# Antibody substitutions at the surface of 4-oxalocrotonate tautomerase

The target is 4-oxalocrotonate tautomerase from Enterobacterales: MPHINMKHFPSLTNKQRDDLASIFIHEISRIVNCPPEFISVAFEPVEPEIWMNDIYQNEILQKKQFTHTFPNYNVTTEKASK

The starting antibody Fv, numbered sequentially along each chain, is: VH: QVQLVQSGAEVKKPGSSVKVSCKASGGNFRRSVISWVRQAPGQGLEWMGWIIVNIGRTNYAQKFQGRVIITADESSNTAYMELNSLKSEDTAVYYCAKAKDSGGIHVYQNLGGDLSIWGQGTMVTVSS VL: DIVLTQTPLSLPVSLGDQASISCRSSQSLDYMGMLTRLHWYLQKPGQSPKLLIYKASNRASGVPDRFSGSGSGTDFTLKISRVEAEDLGVYFCSQTDNHVRLTFGAGTKLELK

Predicted structure:
């Protein structure tokens, strides 16, 4: 019963979402040995202006026990640069 | 209304190859999974493989692994099945088939095998 | 590979009879009590197969209610409550496994006595 919620910048196109969903469903079904019908995929657009607070701080860092792979942002210079 | 229209009948010699086309009209070809199923005269249905069109991924029945190549061309809404090293036992009607398209805003990759839309079939005869 | 065994291979009937066709799977087709990818098709002479029943018991669009599917696990049944001339042909069951590979039963020919 896997569920993927992909949070992303709003620039993701419908074609990109379709292709990603097909890849996620197929590969999860193959690797986990789970029927495709049990897999759900959501695409949740998030504005760039709130990404560092809502996603980086409140999801990636806050839920680090579940975060398999961390991003490699230049976070320590984020306040000084754009 | 989705339709699948296949290329015409072919007569081939043993050792040669055949490439059958399957043109989709109506519906959403990119979201389709196209299966190929064959039927020898007087015999049952035999699944050969499928392609997930938008990502180009294939899965082949063990019996055909190494002899079958399934492809899709999004620009022409056409899927192809190529069967190599033909033998007399490859004489059959070859079908392409797919599940019904998803409605509404939710898109499904229909890998459940409920094939509601079939091409008309392509007779391939392999004889010396 | 999952093997589907259909019985009988030939089923002679008179019009108006009830008909019953069995499909037995070499392993359970039940996934967590929530999914059974067992389907039924009818192929009339000279035609492509037509989907009748999907996921064991669901009628496909346009299929008359005299057709019903039932069963779970390894044992599945297609029933026709009152056979009509248009129902004659070969019936196939099919399944899709967890690796998304399809297999078909050998077929059951429904024919007039």
């Amino acid at each position: 019963m896997p569920h993927i919620n992909m949070k992303h910048f709003p620039s993701l196109t419908n074609k990109q979402r379709d292709d990603l969903a097909s890849i996620f469903i197929h590969e999860i079904s193959r690797i986990v040995n789970c029927p495709p019908e049990f897999i759900s995929v959501a695409f949740e657009p998030v504005e760039p202006e709130i990404w560092m607070n809502d996603i980086y701080q409140n999801e990636i860092l806050q839920k680090k026990q579940f975060t398999h792979t961390f991003p490699n942002y230049n976070v320590t210079t984020e306040k000084a640069s754009k | 209304q989705v339709q699948l229209v296949q290329s015409g009948a072919e007569v081939k010699k043993p050792g040669s190859s055949v490439k059958v086309s399957c043109k989709a009209s109506g519906g959403n070809f990119r979201r389709s999974v196209i299966s190929w199923v064959r039927q020898a005269p007087g015999q049952g249905l035999e699944w050969m493989g499928w392609i997930i069109v938008n990502i180009g991924r294939t899965n082949y029945a063990q019996k055909f692994q190494g002899r079958v190549i399934i492809t899709a061309d999004e620009s022409s809404n056409t899927a192809y099945m190529e069967l190599n090293s033909l033998k007399s036992e490859d004489t059959a009607v070859y079908y392409c088939a797919k599940a019904k398209d998803s409605g509404g805003i939710h898109v499904y990759q229909n890998l459940g095998g409920d094939l509601s839309i079939w091409g008309q079939g392509t007779m391939v005869t392999v004889s010396s | 590979d999952i093997v589907l065994t259909q019985t009988p291979l030939s089923l002679p009937v008179s019009l108006g009879d009830q008909a019953s066709i069995s499909c037995r799977s070499s392993q359970s087709l039940d996934y967590m009590g929530m999914l059974t990818r067992l389907h039924w098709y009818l192929q009339k002479p000279g035609q492509s197969p037509k989907l009748l029943i999907y996921k064991a018991s669901n009628r496909a669009s346009g299929v008359p209610d005299r057709f019903s599917g039932s069963g779970s696990g390894t044992d599945f049944t297609l029933k026709i409550s009152r056979v009509e001339a248009e129902d004659l042909g070969v019936y196939f069951c099919s399944q899709t496994d967890n690796h998304v590979r399809l297999t078909f039963g050998a077929g059951t020919k429904l024919e007039l006595k």

All structures and binding effects here are computed predictions, and none comes from an experiment.

## CDR-H3 and the surrounding loops

What does heavy-chain S102G/G112S do to the interaction with the target? In CDR-H3, S102 has no lasting contact and G112 only grazes target E37.

Prediction: Nothing notable; the interaction holds. G102 and S112 behave like their predecessors, probably because both lie at the margins, and light-chain R37 adds contact with target P35. The starting design remains the running best.

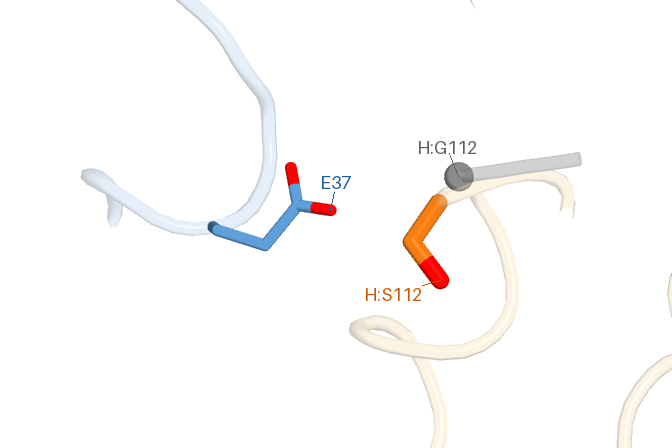
Heavy-chain G112S beside target E37, with the old residue in gray, the new one in orange and the target's residues in blue. These views use one predicted model apiece and draw its polar contacts as dashes; the description keeps to bonds found in a majority of the models.

Does heavy-chain R30L/I55P raise binding? R30, in CDR-H1, forms a salt bridge with target D19 while lying against the like-charged K15. I55, in CDR-H2, rests on target D19, S22 and I23.

Prediction: It doesn't; it lowers it. The candidate has no reliable modelled placement. Leucine cannot form the salt bridge and proline may distort the loop, so either could be responsible.

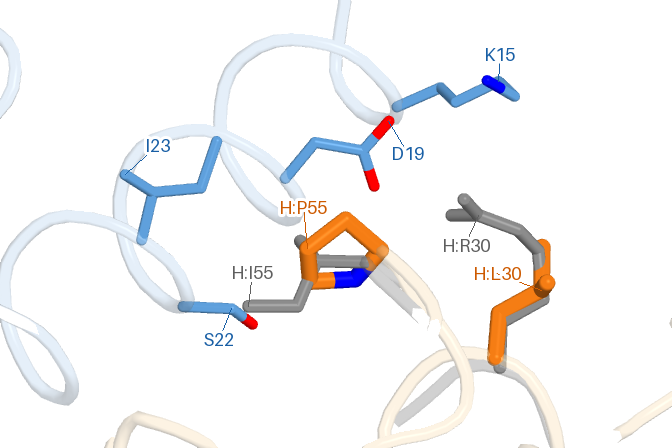
Heavy-chain R30L/I55P, overlaid on the earlier design's pose, near target K15, D19, S22 and I23.

Can heavy-chain I52L/Q109Y with light-chain L35P/V100Y be regarded as beneficial? Heavy-chain I52 touches target H26, and Q109 hydrogen-bonds to target S22. Light-chain L35 covers target P35, E37 and F38, while V100 meets target P36.

Prediction: No, it is strongly detrimental. No dependable pose emerges. Bulky tyrosines and a proline may disturb both chains' contacts, but their effects cannot be separated.

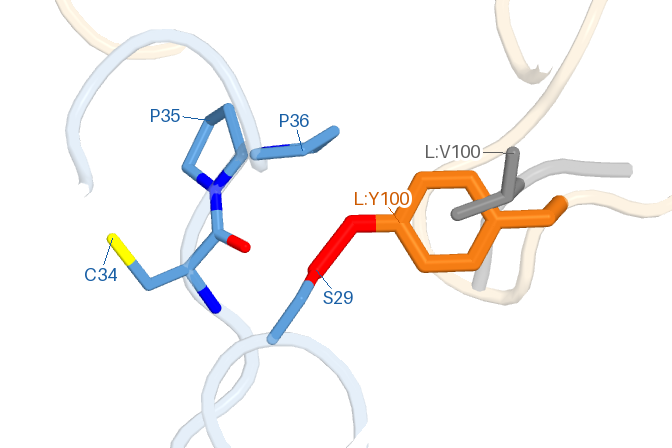
Light-chain V100Y near target S29, C34, P35 and P36.

Is heavy-chain R30I with light-chain L35P a better binder, a worse binder or equivalent? R30 pairs with target D19, and L35, in CDR-L1, lies over target P35, E37 and F38.

Prediction: Worse binder. Its position on the target is uncertain. Losing arginine's charge and leucine's nonpolar reach are both plausible causes.

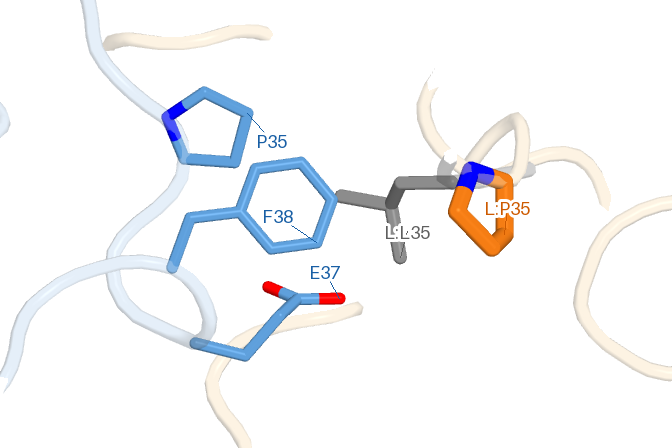
Light-chain L35P near target P35, E37 and F38.

How does light-chain L35G/N98Y affect the interaction? L35 covers the same patch around target F38, and N98, in CDR-L3, brushes target S29, N33 and P35.

Prediction: It loosens the interaction. The modelled complex is too uncertain to assign contacts. Glycine offers no side chain for packing, and tyrosine may be too large for asparagine's place.

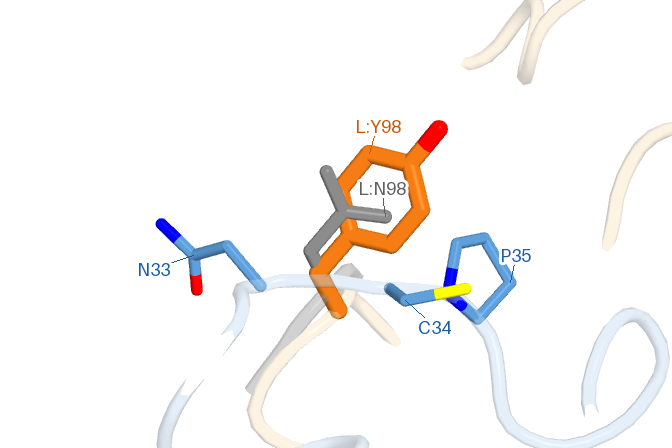
Light-chain N98Y near target N33, C34 and P35.

Is binding raised by heavy-chain V33I/G103P/Q109E? V33 and G103 have no persistent contacts, while Q109 touches and hydrogen-bonds to target S22.

Prediction: It isn't; binding is about flat. I33 grazes target H26, P103 and E109 have no stable contact, and heavy-chain R57 stops packing against H26. Heavy-chain Y108 now bonds to target S22, and the light-chain N98 backbone to target S29, which may offset the losses. The candidate is not kept.

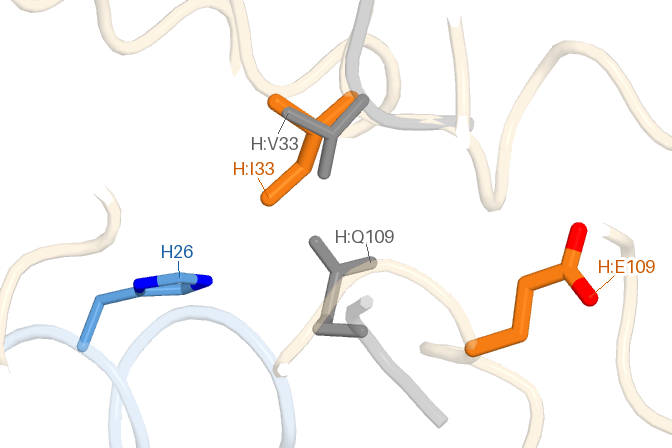
Heavy-chain V33I/Q109E near target H26, with the old binder overlaid on the new pose.

## Contacts with the target's helices

Does heavy-chain R31Q/I52Y/L111S benefit engagement of the target? R31 forms a salt bridge with target D18, I52 rests on target H26, and L111 on target P36.

Prediction: No, it is detrimental. The candidate cannot be placed with confidence. Removing a charge, enlarging one packing residue and shrinking another could each contribute.

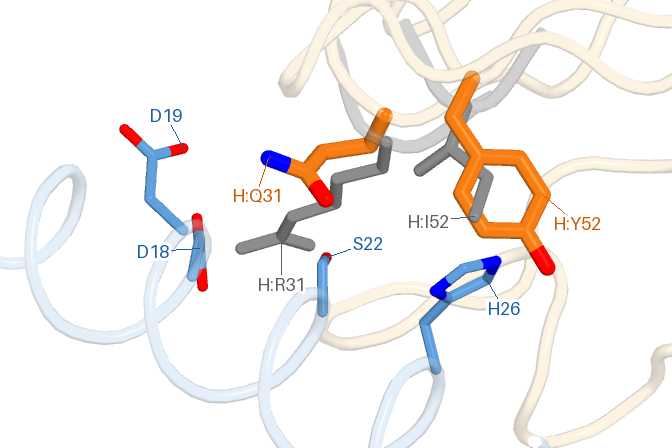
Heavy-chain R31Q/I52Y near target D18, D19, S22 and H26.

How does heavy-chain R31M/I55T with light-chain Y31R compare: better, worse or equivalent? Heavy-chain R31 pairs with target D18, and I55 spans target D19, S22 and I23. Light-chain Y31 lies against target P35 and F38.

Prediction: Much worse binder. There is no trustworthy pose. Methionine cannot pair with an acid, and threonine and arginine probably suit nonpolar packing less well than the residues they replace. The starting design is still the running best.

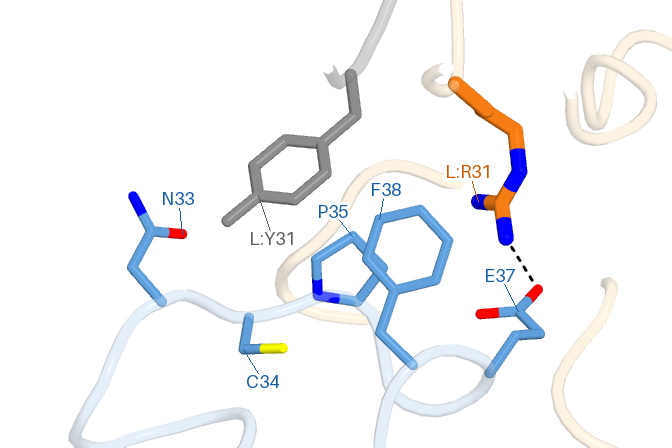
Light-chain Y31R near target N33, C34, P35, E37 and F38.

## The surface from target A21 to I39

What does heavy-chain V107L/Y108N/L111F/G112S do to the interaction? Within CDR-H3, V107 and Y108 have no lasting contacts, L111 touches target P36, and G112 skims target E37.

Prediction: It tightens the interaction, and this candidate becomes the running best. L107 reaches target A21 and I25, and F111 spreads across target S22, I25 and P36. N108 packs against target I25, P36 and E37 and hydrogen-bonds to the backbone of P36, E37 and I39. Light-chain K55 gains a salt bridge with target E37, and the light-chain N98 backbone bonds to target S29.

Broader nonpolar coverage and new backbone bonds probably share the credit. S112 still only skims target E37 and appeared earlier in a neutral candidate, making it a less likely cause.

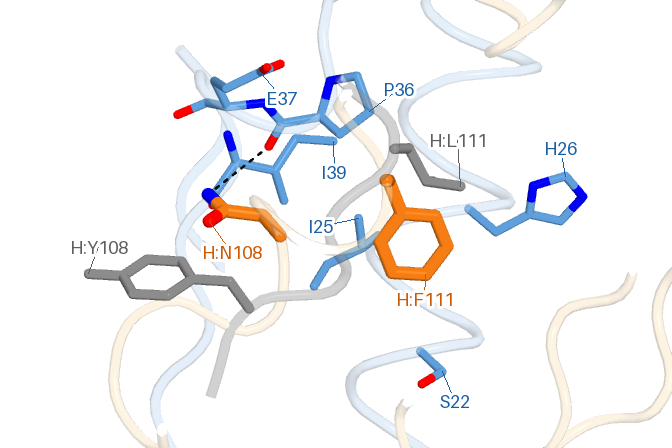
Heavy-chain Y108N/L111F among target S22, I25, H26, P36, E37 and I39.

Does heavy-chain K100R/N110S with light-chain R37T raise binding? Neither heavy-chain residue holds a contact, while light-chain R37 lies against target E37 and forms a salt bridge with it.

Prediction: It does, and these substitutions join the running best. None of the new residues keeps steady contact with the target. Heavy-chain L107 adds target S22, while N108 loses its contacts with target I25 and P36. These changes do not explain the gain, though light-chain K55 still pairs with target E37 and may make the arginine dispensable.

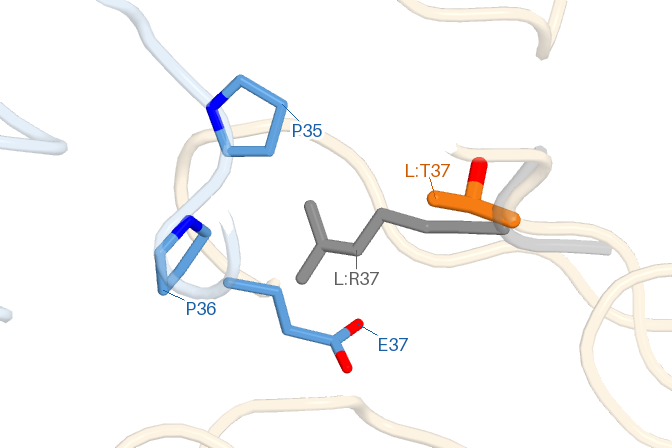
Light-chain R37T near target P35, P36 and E37.

Can heavy-chain L107F with light-chain Y31E/L35G be counted as beneficial? L107 sits on target A21, S22 and I25. Y31 and L35 share target P35 and F38, with L35 also touching E37.

Prediction: No, it is detrimental. F107 extends to target D18 and E31 retains tyrosine's partners, but G35 loses hold of the target and heavy-chain W50 leaves target H26. Lost leucine packing is a likely cost, and a glutamate near target E37 may be another.

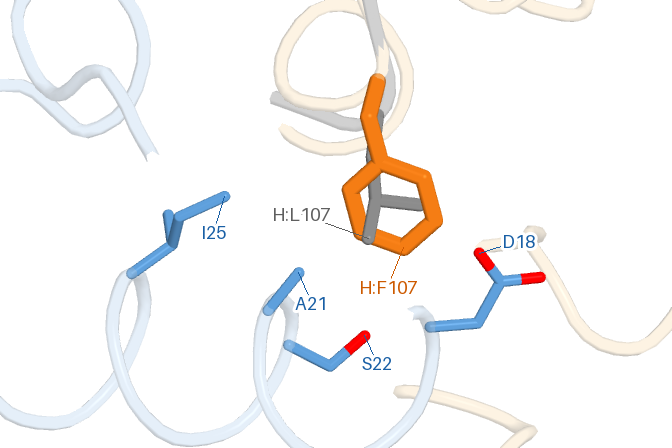
Heavy-chain L107F against target D18, A21, S22 and I25.

## CDR-L3 and its partners

Is light-chain L35E/N98D better, worse or equivalent? L35 covers target P35, E37 and F38. In the running best, N98 hydrogen-bonds to target N33, including its backbone, and nestles against N33, C34 and P35.

Prediction: Worse binder. E35 has no stable contact, and D98 merely grazes target S29 and N33. Light-chain Y31 and H99 pick up target C34 and N33 respectively, but heavy-chain packing on target H26 and S22 thins. Target E37 may repel the glutamate, and aspartate lacks the amide that lets asparagine donate hydrogen bonds.

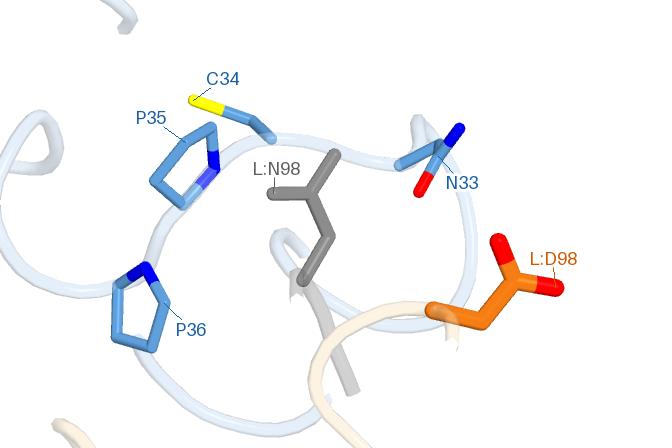
Light-chain N98D near target N33, C34, P35 and P36.

What effect does heavy-chain S102P with light-chain H99N have on the interaction? S102 has no regular partner, and H99 leans on target R30.

Prediction: It tightens the interaction, and both substitutions are carried forward. P102 remains without a partner and N99 still touches target R30, so the contacts give no explanation. Proline might steady CDR-H3, but neither substitution is tested alone.

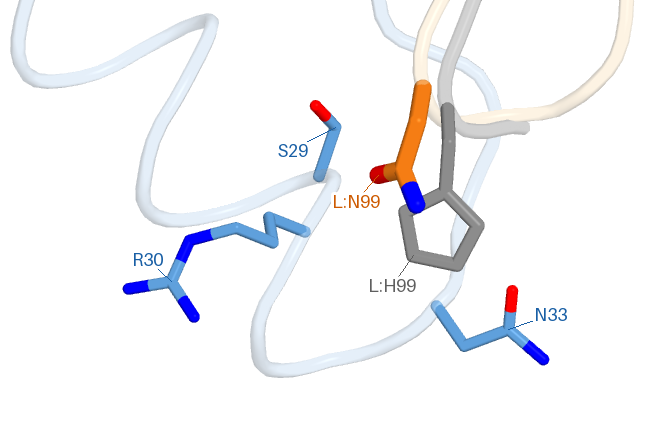
Light-chain H99N near target S29, R30 and N33.

Does binding rise with heavy-chain R31N/L107Y and light-chain N98L? R31 pairs with target D18, and L107 covers target A21, S22 and I25. N98 bonds to target N33 and, through its own backbone, to target S29, while packing along N33 to P35.

Prediction: It doesn't; it falls sharply. N31 trades the salt bridge for a hydrogen bond to target D18, Y107 disengages, and L98 retains only packing on target C34 and P35. Heavy-chain N108 shifts its backbone bond from target E37 to P36, and F111 leaves target S22. The weakened polar contacts probably matter. Ring size alone seems insufficient to explain Y107, since phenylalanine stays in contact there.

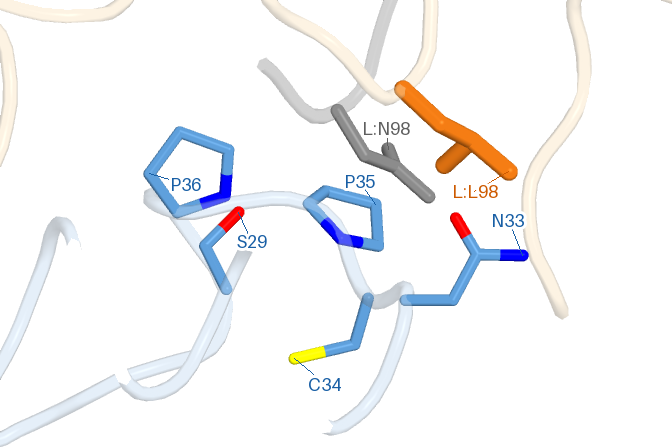
Light-chain N98L near target S29, N33, C34, P35 and P36.

## CDR-H2 against the helix

Is heavy-chain I52L/I55T beneficial for engaging the target? I52 rests on target H26, and I55 on target D19, S22 and I23.

Prediction: No, it is strongly detrimental. L52 moves to target S22, and T55 keeps only target I23. Neighboring heavy-chain N54 loses its hydrogen bonds to target D19 and the D18 backbone, although heavy-chain F111 and light-chain N99 gain contact with target H26. The isoleucines' shapes may seat this loop on the helix, consistent with the predicted losses in earlier candidates that replace either.

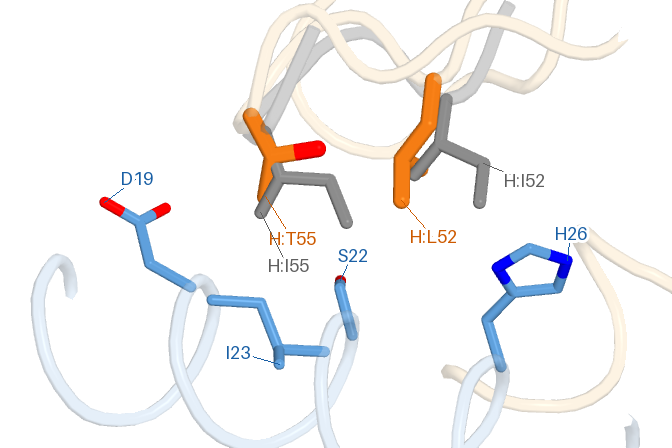
Heavy-chain I52L/I55T near target D19, S22, I23 and H26.

## What the target wants from a binder

The best design overall carries heavy-chain K100R/S102P/V107L/Y108N/N110S/L111F/G112S and light-chain R37T/H99N. It is predicted to bind far better than the starting design, with moderate confidence in the modelled interface.

Its sequence is: VH: QVQLVQSGAEVKKPGSSVKVSCKASGGNFRRSVISWVRQAPGQGLEWMGWIIVNIGRTNYAQKFQGRVIITADESSNTAYMELNSLKSEDTAVYYCAKARDPGGIHLNQSFSGDLSIWGQGTMVTVSS VL: DIVLTQTPLSLPVSLGDQASISCRSSQSLDYMGMLTTLHWYLQKPGQSPKLLIYKASNRASGVPDRFSGSGSGTDFTLKISRVEAEDLGVYFCSQTDNNVRLTFGAGTKLELK

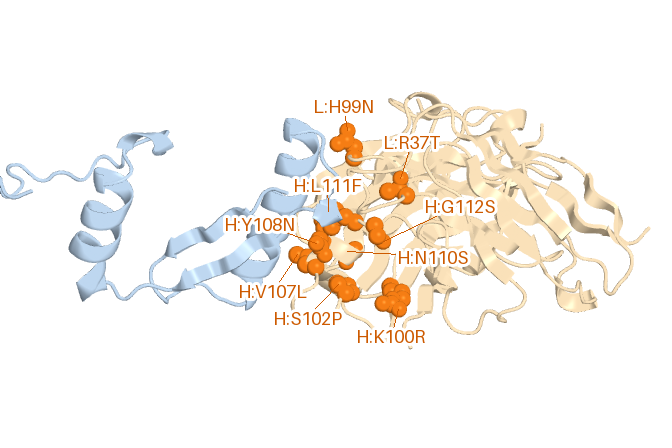
The whole final complex, with the target in pale blue, the binder in pale orange and the side chains that differ from the start as orange spheres.

Along the target's helix from D18 to E27, the predictions favor positive charges facing the acids and nonpolar packing between them. Heavy-chain R31, R30 and R57 pair with target D18, D19 and E27 respectively. Heavy-chain W50, I52 and I55 supply packing, N54 adds hydrogen bonds, and L107 and F111 cover target I25 and its surroundings.

Around target N33 to I39, they favor small amides at heavy-chain 108 and light-chain 98 for bonding to the backbone, and a positive light-chain K55 opposite target E37. Light-chain Y31, M32, M34 and L35 provide aromatic and aliphatic cover for target F38.

The predictions argue against removing the charge at heavy-chain 30 or 31, reshaping the CDR-H2 isoleucines, putting glycine, proline or glutamate at light-chain 35, and replacing light-chain N98. Every candidate combines substitutions, so these preferences are inferred from recurring patterns.